# Point mutations in a minibinder against an ArsR-type protein

The target was a protein from Bacillales containing an ArsR-type helix-turn-helix domain.

Target sequence: MEPLDDVAKLAKALGHPIRVCILDMLLAKRRFCGDLVAQLGLAQSTVSHHLKILRESGLVVAQEQGTWVCYEVNRQRLHDLRNHLDRWLAGERLCGGFPPETERSRSNS

Starting sequence of the 94-residue helical binder: NEEEEIVLRTAGLIINLVDAAENGEPVDKYIEKLKKVDLKYVKKAAEKLEEEIEQEEPEDEEDEEGKKFLKKVVKLMKAYAESGELFILALLAN

Predicted structure:
């Protein structure tokens, strides 16, 4: 996946305050959906919706624990986002496909 | 309370089962856990989710897709609770 697309995917997944809160809570420890529901004061449908979005981005993994399902952060995916942002700030171009790869566009000379 | 927790966890199991099935992922572990759950909790989970979904108004396309997925889950939960046939969840999830 191109860095531009990966940055957009990860940023979209984080682009909701509820999803940021869920990630923050999961960074502290693995949790059942019920724990998230109780602490956030949200309907299970709402929490499950946001967990699905986070899972599809790769930021959250659903795992078996005992009889039920729990969730945890995929820390590597957060590191991926951090690495994208670090390289971007260091001057790497995310839009490397404009123009074609054989020509670097930033010089304009 | 304890019953509310069982209902909530039952919904979570089925939501994850349907999600895994739609993505072509293994579902056996969810099915094995669900075999141990009394069908009355599946029925209660479906009713609770349906009520929650009806009270929510989607704000954008992301919310609409989420609502659409959960409506499918509710339909499958009701079918399973009525029939007792676990394959309904796996078969209808695609």
């Amino acid at each position: 996946m191109e860095p531009l697309d990966d940055v957009a995917k990860l940023a979209k997944a984080l682009g909701h305050p509820i999803r940021v809160c869920i990630l923050d809570m999961l960074l502290a420890k693995r949790r059942f959906c019920g724990d998230l529901v109780a602490q956030l004061g949200l309907a299970q449908s709402t929490v499950s919706h946001h967990l699905k979005i986070l899972r599809e981005s790769g930021l959250v993994v659903a795992q078996e624990q005992g009889t039920w399902v729990c969730y945890e952060v995929n820390r590597q995916r957060l590191h991926d986002l951090r690495n994208h942002l670090d390289r971007w700030l260091a001057g790497e171009r995310l839009c490397g496909g404009f123009p074609p790869e054989t020509e670097r566009s930033r010089s304009n000379s | 309370n304890e019953e509310e927790e069982i209902v909530l966890r039952t919904a979570g199991l089925i939501i994850n089962l349907v999600d895994a099935a739609e993505n072509g992922e293994p579902v056996d572990k969810y099915i094995e856990k669900l075999k141990k759950v009394d069908l009355k909790y599946v029925k209660k989970a479906a009713e609770k989710l349906e009520e929650e979904i009806e009270q929510e108004e989607p704000e954008d396309e992301e919310d609409e897709e989420g609502k659409k997925f959960l409506k499918k889950v509710v339909k499958l939960m009701k079918a399973y609770a009525e029939s007792g046939e676990l394959f309904i969840l796996a078969l209808l999830a695609n």

The site on the target combined helical residues, including Q44, S45, H49, K52 and R55, with the strand residues A62, E64, W68, V69 and Y71 and nearby loops. All structures and binding outcomes here were predicted by modelling, and none was measured. Each mutant was compared with the reference, the best design up to that point, and a mutation was carried forward only where stated.

## T to A at position 10

For T to A at position 10, the predicted verdict was strongly unfavorable. T10, in the binder's first helix, had only grazed target W68, yet the mutant could not be placed on the target reliably. So light a contact did not explain the loss.

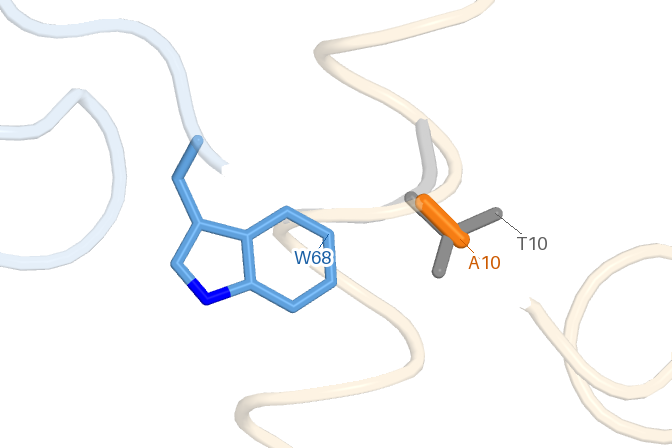
T to A at position 10 near target W68, with the old side chain in gray, the new one in orange and target residues in blue. Here and below, any dashes link polar atoms that lie close in one sampled model; some don't hold up in repeat predictions, and the text doesn't count them.

## R to K at position 9

With R to K at position 9, binding was predicted to stay about the same. Both side chains lay against target F32 and W68, although binder L8 lost contact with target G34. Either long, basic residue apparently suited this aromatic patch.

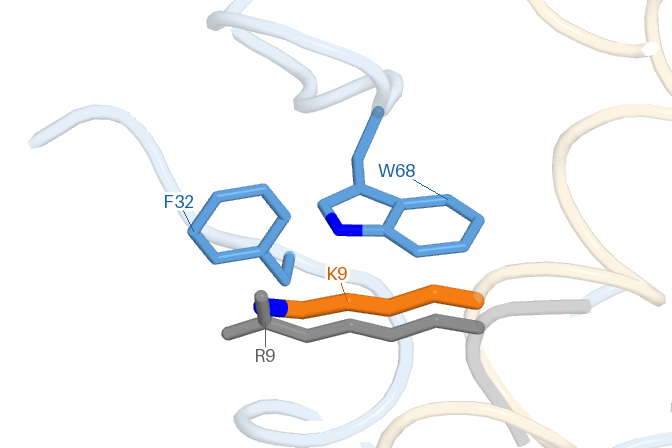
R to K at position 9, beside target F32 and W68.

## L to H at position 13

The mutation L to H at position 13 greatly weakened the predicted interaction. Binder L13, in the first helix, had lightly touched target T67, W68 and V69, and the histidine mutant had no dependable bound structure. A polar ring may have fitted poorly beside this largely nonpolar surface.

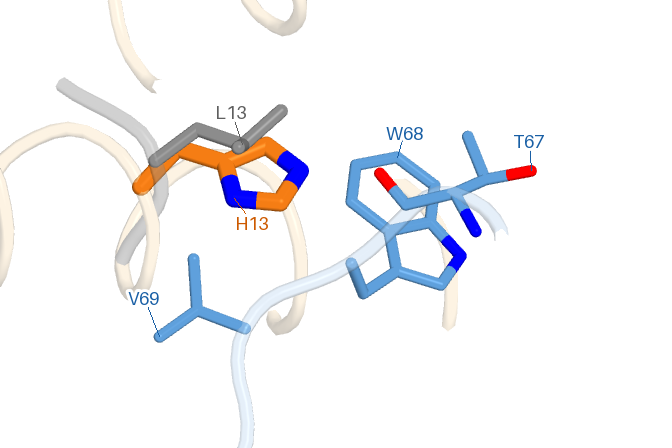
L to H at position 13, with the mutant overlaid on the earlier pose beside target T67, W68 and V69.

## A to D at position 11

In the calculations, A to D at position 11 appeared to compromise binding severely. The alanine had just reached target Q44, and with aspartate no convincing complex emerged. A larger, charged group may have been hard to accommodate at this spot on the first helix.

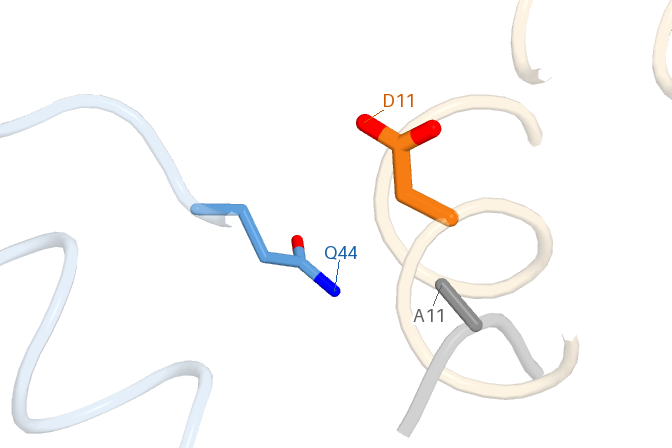
A to D at position 11, next to target Q44.

## N to L at position 16

The binder bearing N to L at position 16 was predicted to engage the target far more tightly than the reference. N16, in the first helix, had hydrogen-bonded to target Y71, whereas leucine nestled among target R55, A62, V69 and Y71. Covering this mostly nonpolar patch probably outweighed the lost bond, as well as the contacts that lapsed between binder L8 and target G34 and between binder Y30 and target V69. The mutant became the reference.

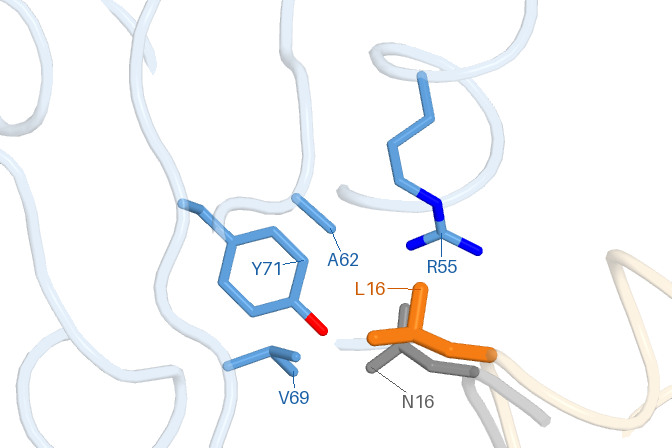
N to L at position 16, among target R55, A62, V69 and Y71.

## R to K at position 9, repeated

For R to K at position 9, now alongside binder L16, the predicted verdict was neutral. Lysine again preserved the contacts with target F32 and W68, suggesting that they did not depend on arginine's guanidinium group.

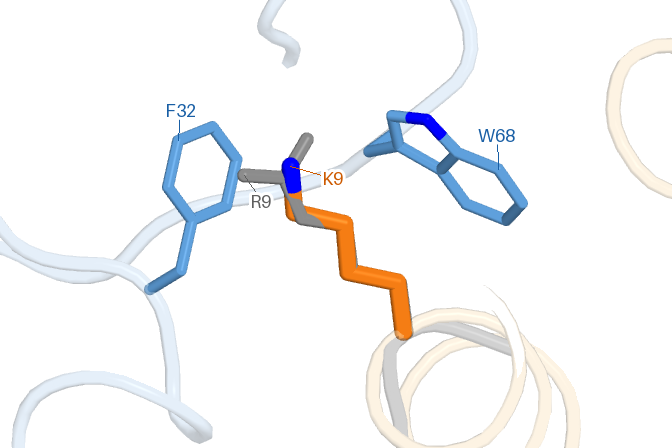
R to K at position 9 in the L16 binder, beside target F32 and W68.

## L to S at position 49

With L to S at position 49, the expected result was a large loss of binding. L49, in the binder's third helix, had rested against target S45, and the mutant's placement was uncertain. Small, polar serine presumably removed bulk that supported the interface or the binder's own fold.

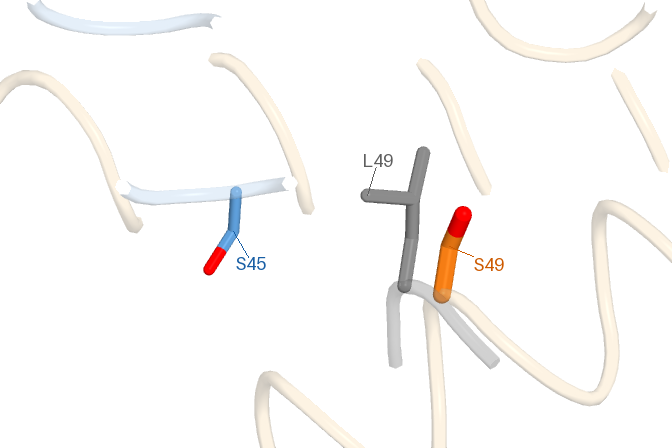
L to S at position 49, near target S45.

## F to E at position 69

The mutation F to E at position 69 weakened the predicted interaction. F69, in the binder's fourth helix, had leaned on target K52, but glutamate formed no lasting contact despite its complementary charge.

The first helix also rearranged its contacts. Binder L16 lost target R55 and A62, binder L8 traded target Q44 for G34, and binder I15 gained target Q44 and S48. The ring may therefore have helped hold the whole binder in position.

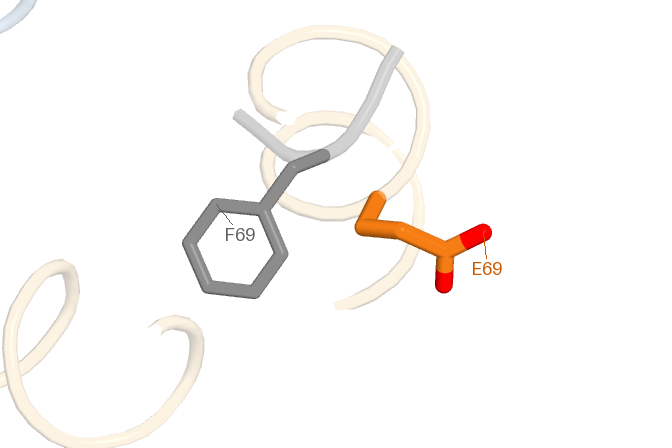
F to E at position 69, with the earlier binder overlaid on the new pose and no target residue near enough to draw.

## D to K at position 63

In the calculations, D to K at position 63 appeared to be neutral. The aspartate, in the binder's fourth helix, had hydrogen-bonded to target H49, and lysine simply lay against that residue. Neither the bond nor the negative charge seemed essential.

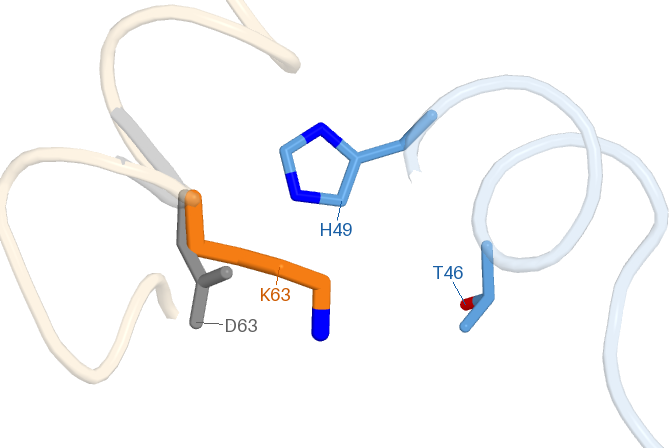
D to K at position 63, near target T46 and H49.

## F to V at position 69

The binder bearing F to V at position 69 was expected to engage the target less tightly than the reference. Valine lost the contact with target K52, and binder L8, I15 and L16 changed partners just as they had with glutamate. Nonpolar character alone was thus apparently insufficient, pointing to the size or flat shape of phenylalanine.

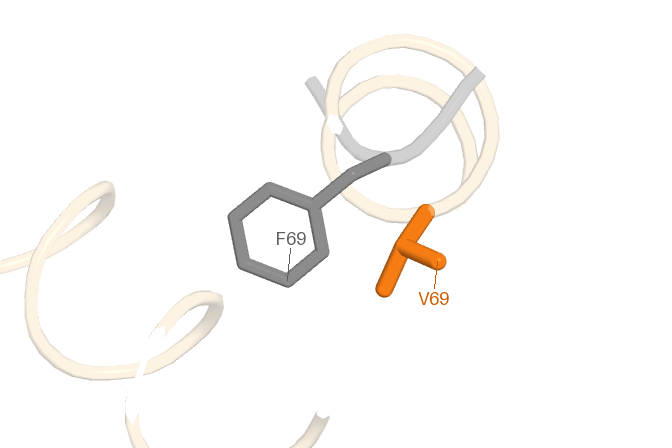
F to V at position 69, with the earlier binder overlaid on the new pose and no target residue within drawing range.

## E to F at position 52

For E to F at position 52, the predicted verdict was strongly unfavorable. E52, in the binder's third helix, had contacted target A43 and hydrogen-bonded to target S45 and to the backbone of Q44 and S45. The mutant yielded no trustworthy complex, plausibly because a bulky ring could not satisfy these polar groups at the start of a target helix.

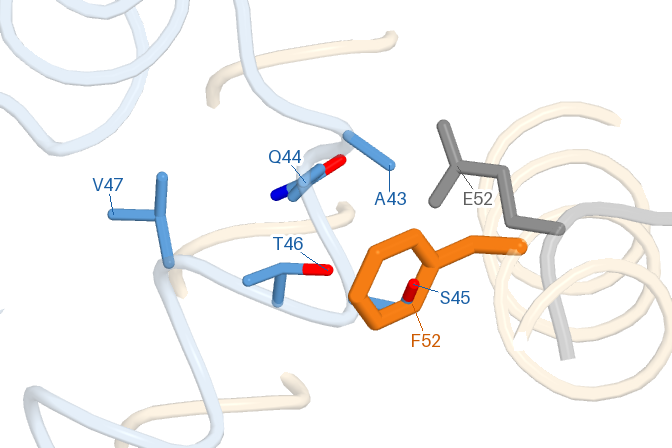
E to F at position 52, with the mutant overlaid on the earlier pose beside target residues A43 to V47.

## E to M at position 56

With E to M at position 56, the expected result was an improvement in binding. This binder loop residue gave up a hydrogen bond to target S45 for a glancing contact. Binder E52 also lost a bond to S45, while keeping those to the target backbone. The contacts did not account for the gain, though removing a charge near binder E52 may have helped. The mutant, carrying L16 and M56, became the reference.

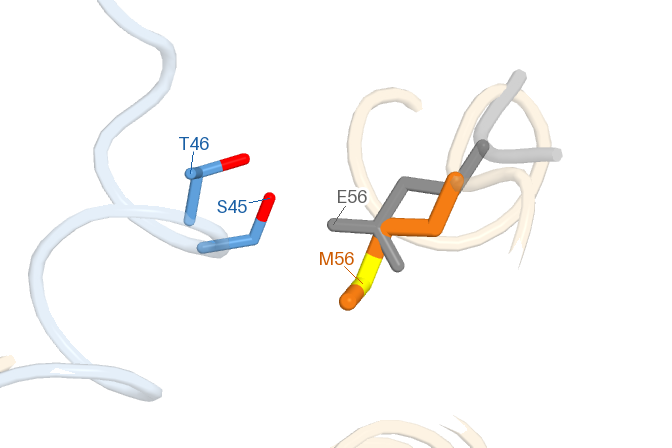
E to M at position 56, near target S45 and T46.

## A to N at position 11

The mutation A to N at position 11 greatly weakened the predicted interaction. Where alanine had only brushed target Q44, asparagine pressed against it and formed a hydrogen bond, so the added contacts did not explain the result. Since aspartate had also fared badly, size or polarity was a likelier cause than charge alone.

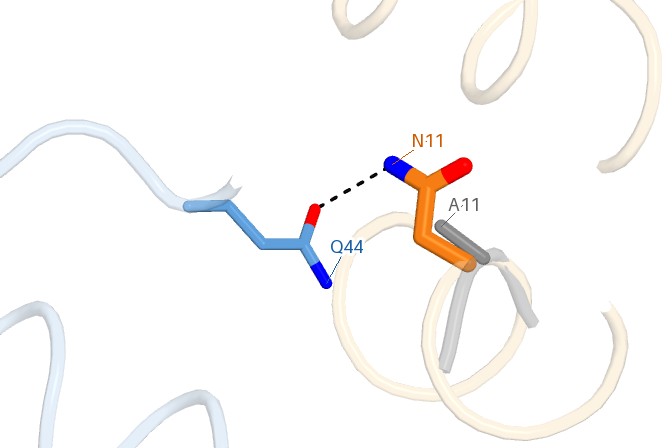
A to N at position 11, next to target Q44.

## G to D at position 12

In the calculations, G to D at position 12 appeared to boost binding. The glycine, in the binder's first helix, had made only marginal contact with target Q44 and Y71. Aspartate reached target C33 and Y71 and hydrogen-bonded to the tyrosine. It probably filled spare room while giving Y71 a polar partner, a role that binder N16 had once played. The mutant, carrying D12, L16 and M56, became the reference.

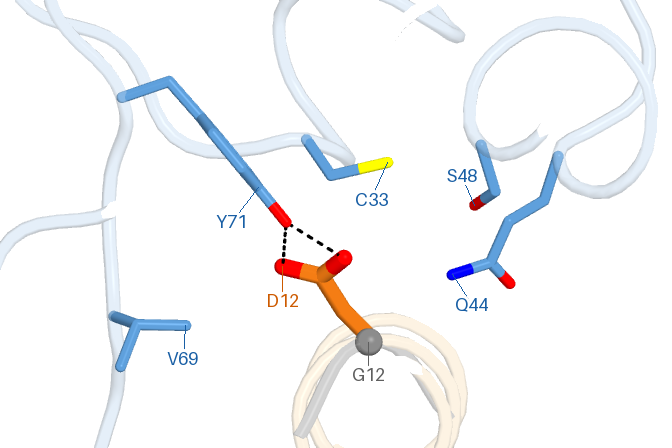
G to D at position 12, among target C33, Q44, S48, V69 and Y71.

## E to F at position 52, repeated

The binder bearing E to F at position 52, now with D12 and M56, was predicted to engage the target far less tightly than the reference. Glutamate had contacted target A43 and Q44 and bonded to the backbone of Q44 and S45. With phenylalanine the bound arrangement was again unresolved, consistent with a need for those backbone bonds or for a slimmer side chain.

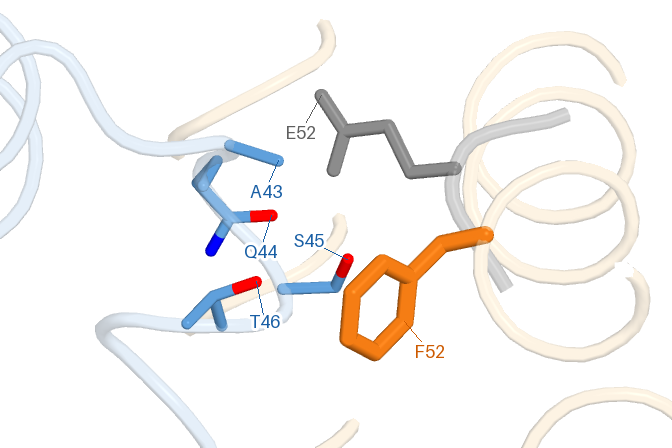
E to F at position 52, beside target A43, Q44, S45 and T46.

## E to K at position 62

For E to K at position 62, the predicted verdict was neutral. In the binder's fourth helix, glutamate had formed a salt bridge with target R19, and lysine formed one with target E56 instead. Both touched target I53. Having partners of either charge nearby probably made the reversal tolerable.

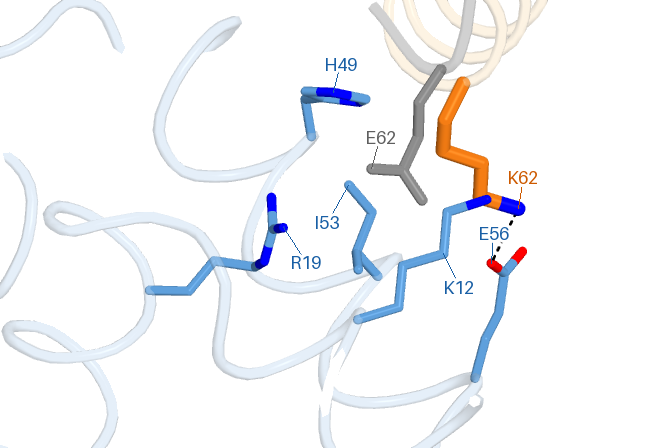
E to K at position 62, among target K12, R19, H49, I53 and E56.

## E to Q at position 52

With E to Q at position 52, essentially no change in binding was expected. Glutamine kept the contacts with target A43 and Q44 and the hydrogen bonds to the backbone of Q44 and S45. Set against the phenylalanine results, this suggested that shape and hydrogen bonding mattered here more than charge.

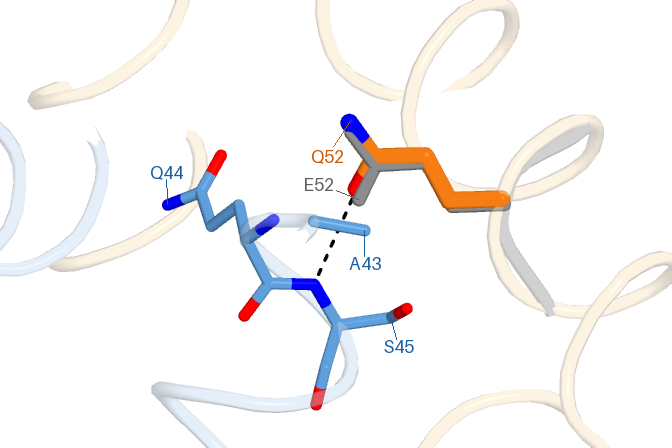
E to Q at position 52, beside target A43, Q44 and S45.

## K to R at position 71

The mutation K to R at position 71 left the predicted interaction about as it was. Neither side chain, in the binder's fourth helix, made persistent contact with the target, which probably explained why this conservative exchange mattered so little.

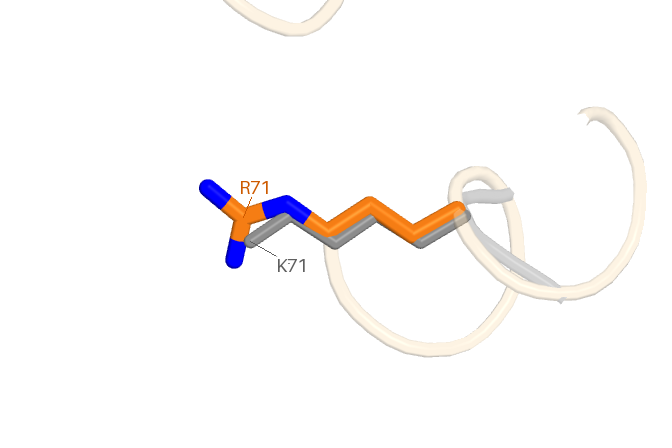
K to R at position 71, with no target residue close enough to show.

## The final design

The best design combined N to L at position 16, E to M at position 56 and G to D at position 12. It was predicted to bind far better than the starting design, and its interface was modelled with confidence.

Final sequence: NEEEEIVLRTADLIILLVDAAENGEPVDKYIEKLKKVDLKYVKKAAEKLEEEIEQMEPEDEEDEEGKKFLKKVVKLMKAYAESGELFILALLAN

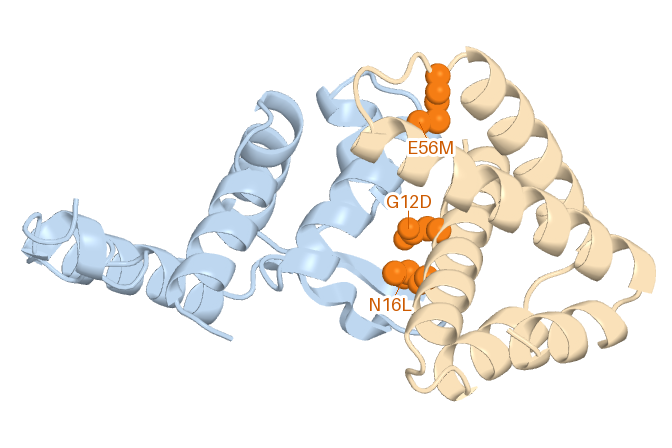
The final complex, with the target in pale blue, the binder in pale orange and the side chains that differ from the start as orange spheres.

## What the target wanted from a binder

On the binder's first helix, the predictions favored leucine at position 16 to cover target A62, V69 and Y71, and aspartate at position 12 to hydrogen-bond with Y71. They also favored keeping T10, a small residue at position 11, and leucine at position 13 against target W68 and V69. Arginine or lysine served at position 9.

Around target Q44 and S45, the preferred binder residues were glutamate or glutamine at position 52 for backbone hydrogen bonds, leucine at position 49, and methionine over glutamate at position 56. Against target K52, phenylalanine was preferred at binder position 69. Binder positions 62 and 63 tolerated charge reversal, and position 71 accepted either basic residue. The salt bridges from binder D19 to target K52 and R55, and from binder K33 to target E64, were present at the start and the end but were not tested.

The predictions argued against alanine at binder position 10, aspartate or asparagine at 11, histidine at 13, serine at 49, phenylalanine at 52, and glutamate or valine at 69. Overall, they favored side chains whose size and polarity matched the local surface, and an extra hydrogen bond did not by itself signal a better design.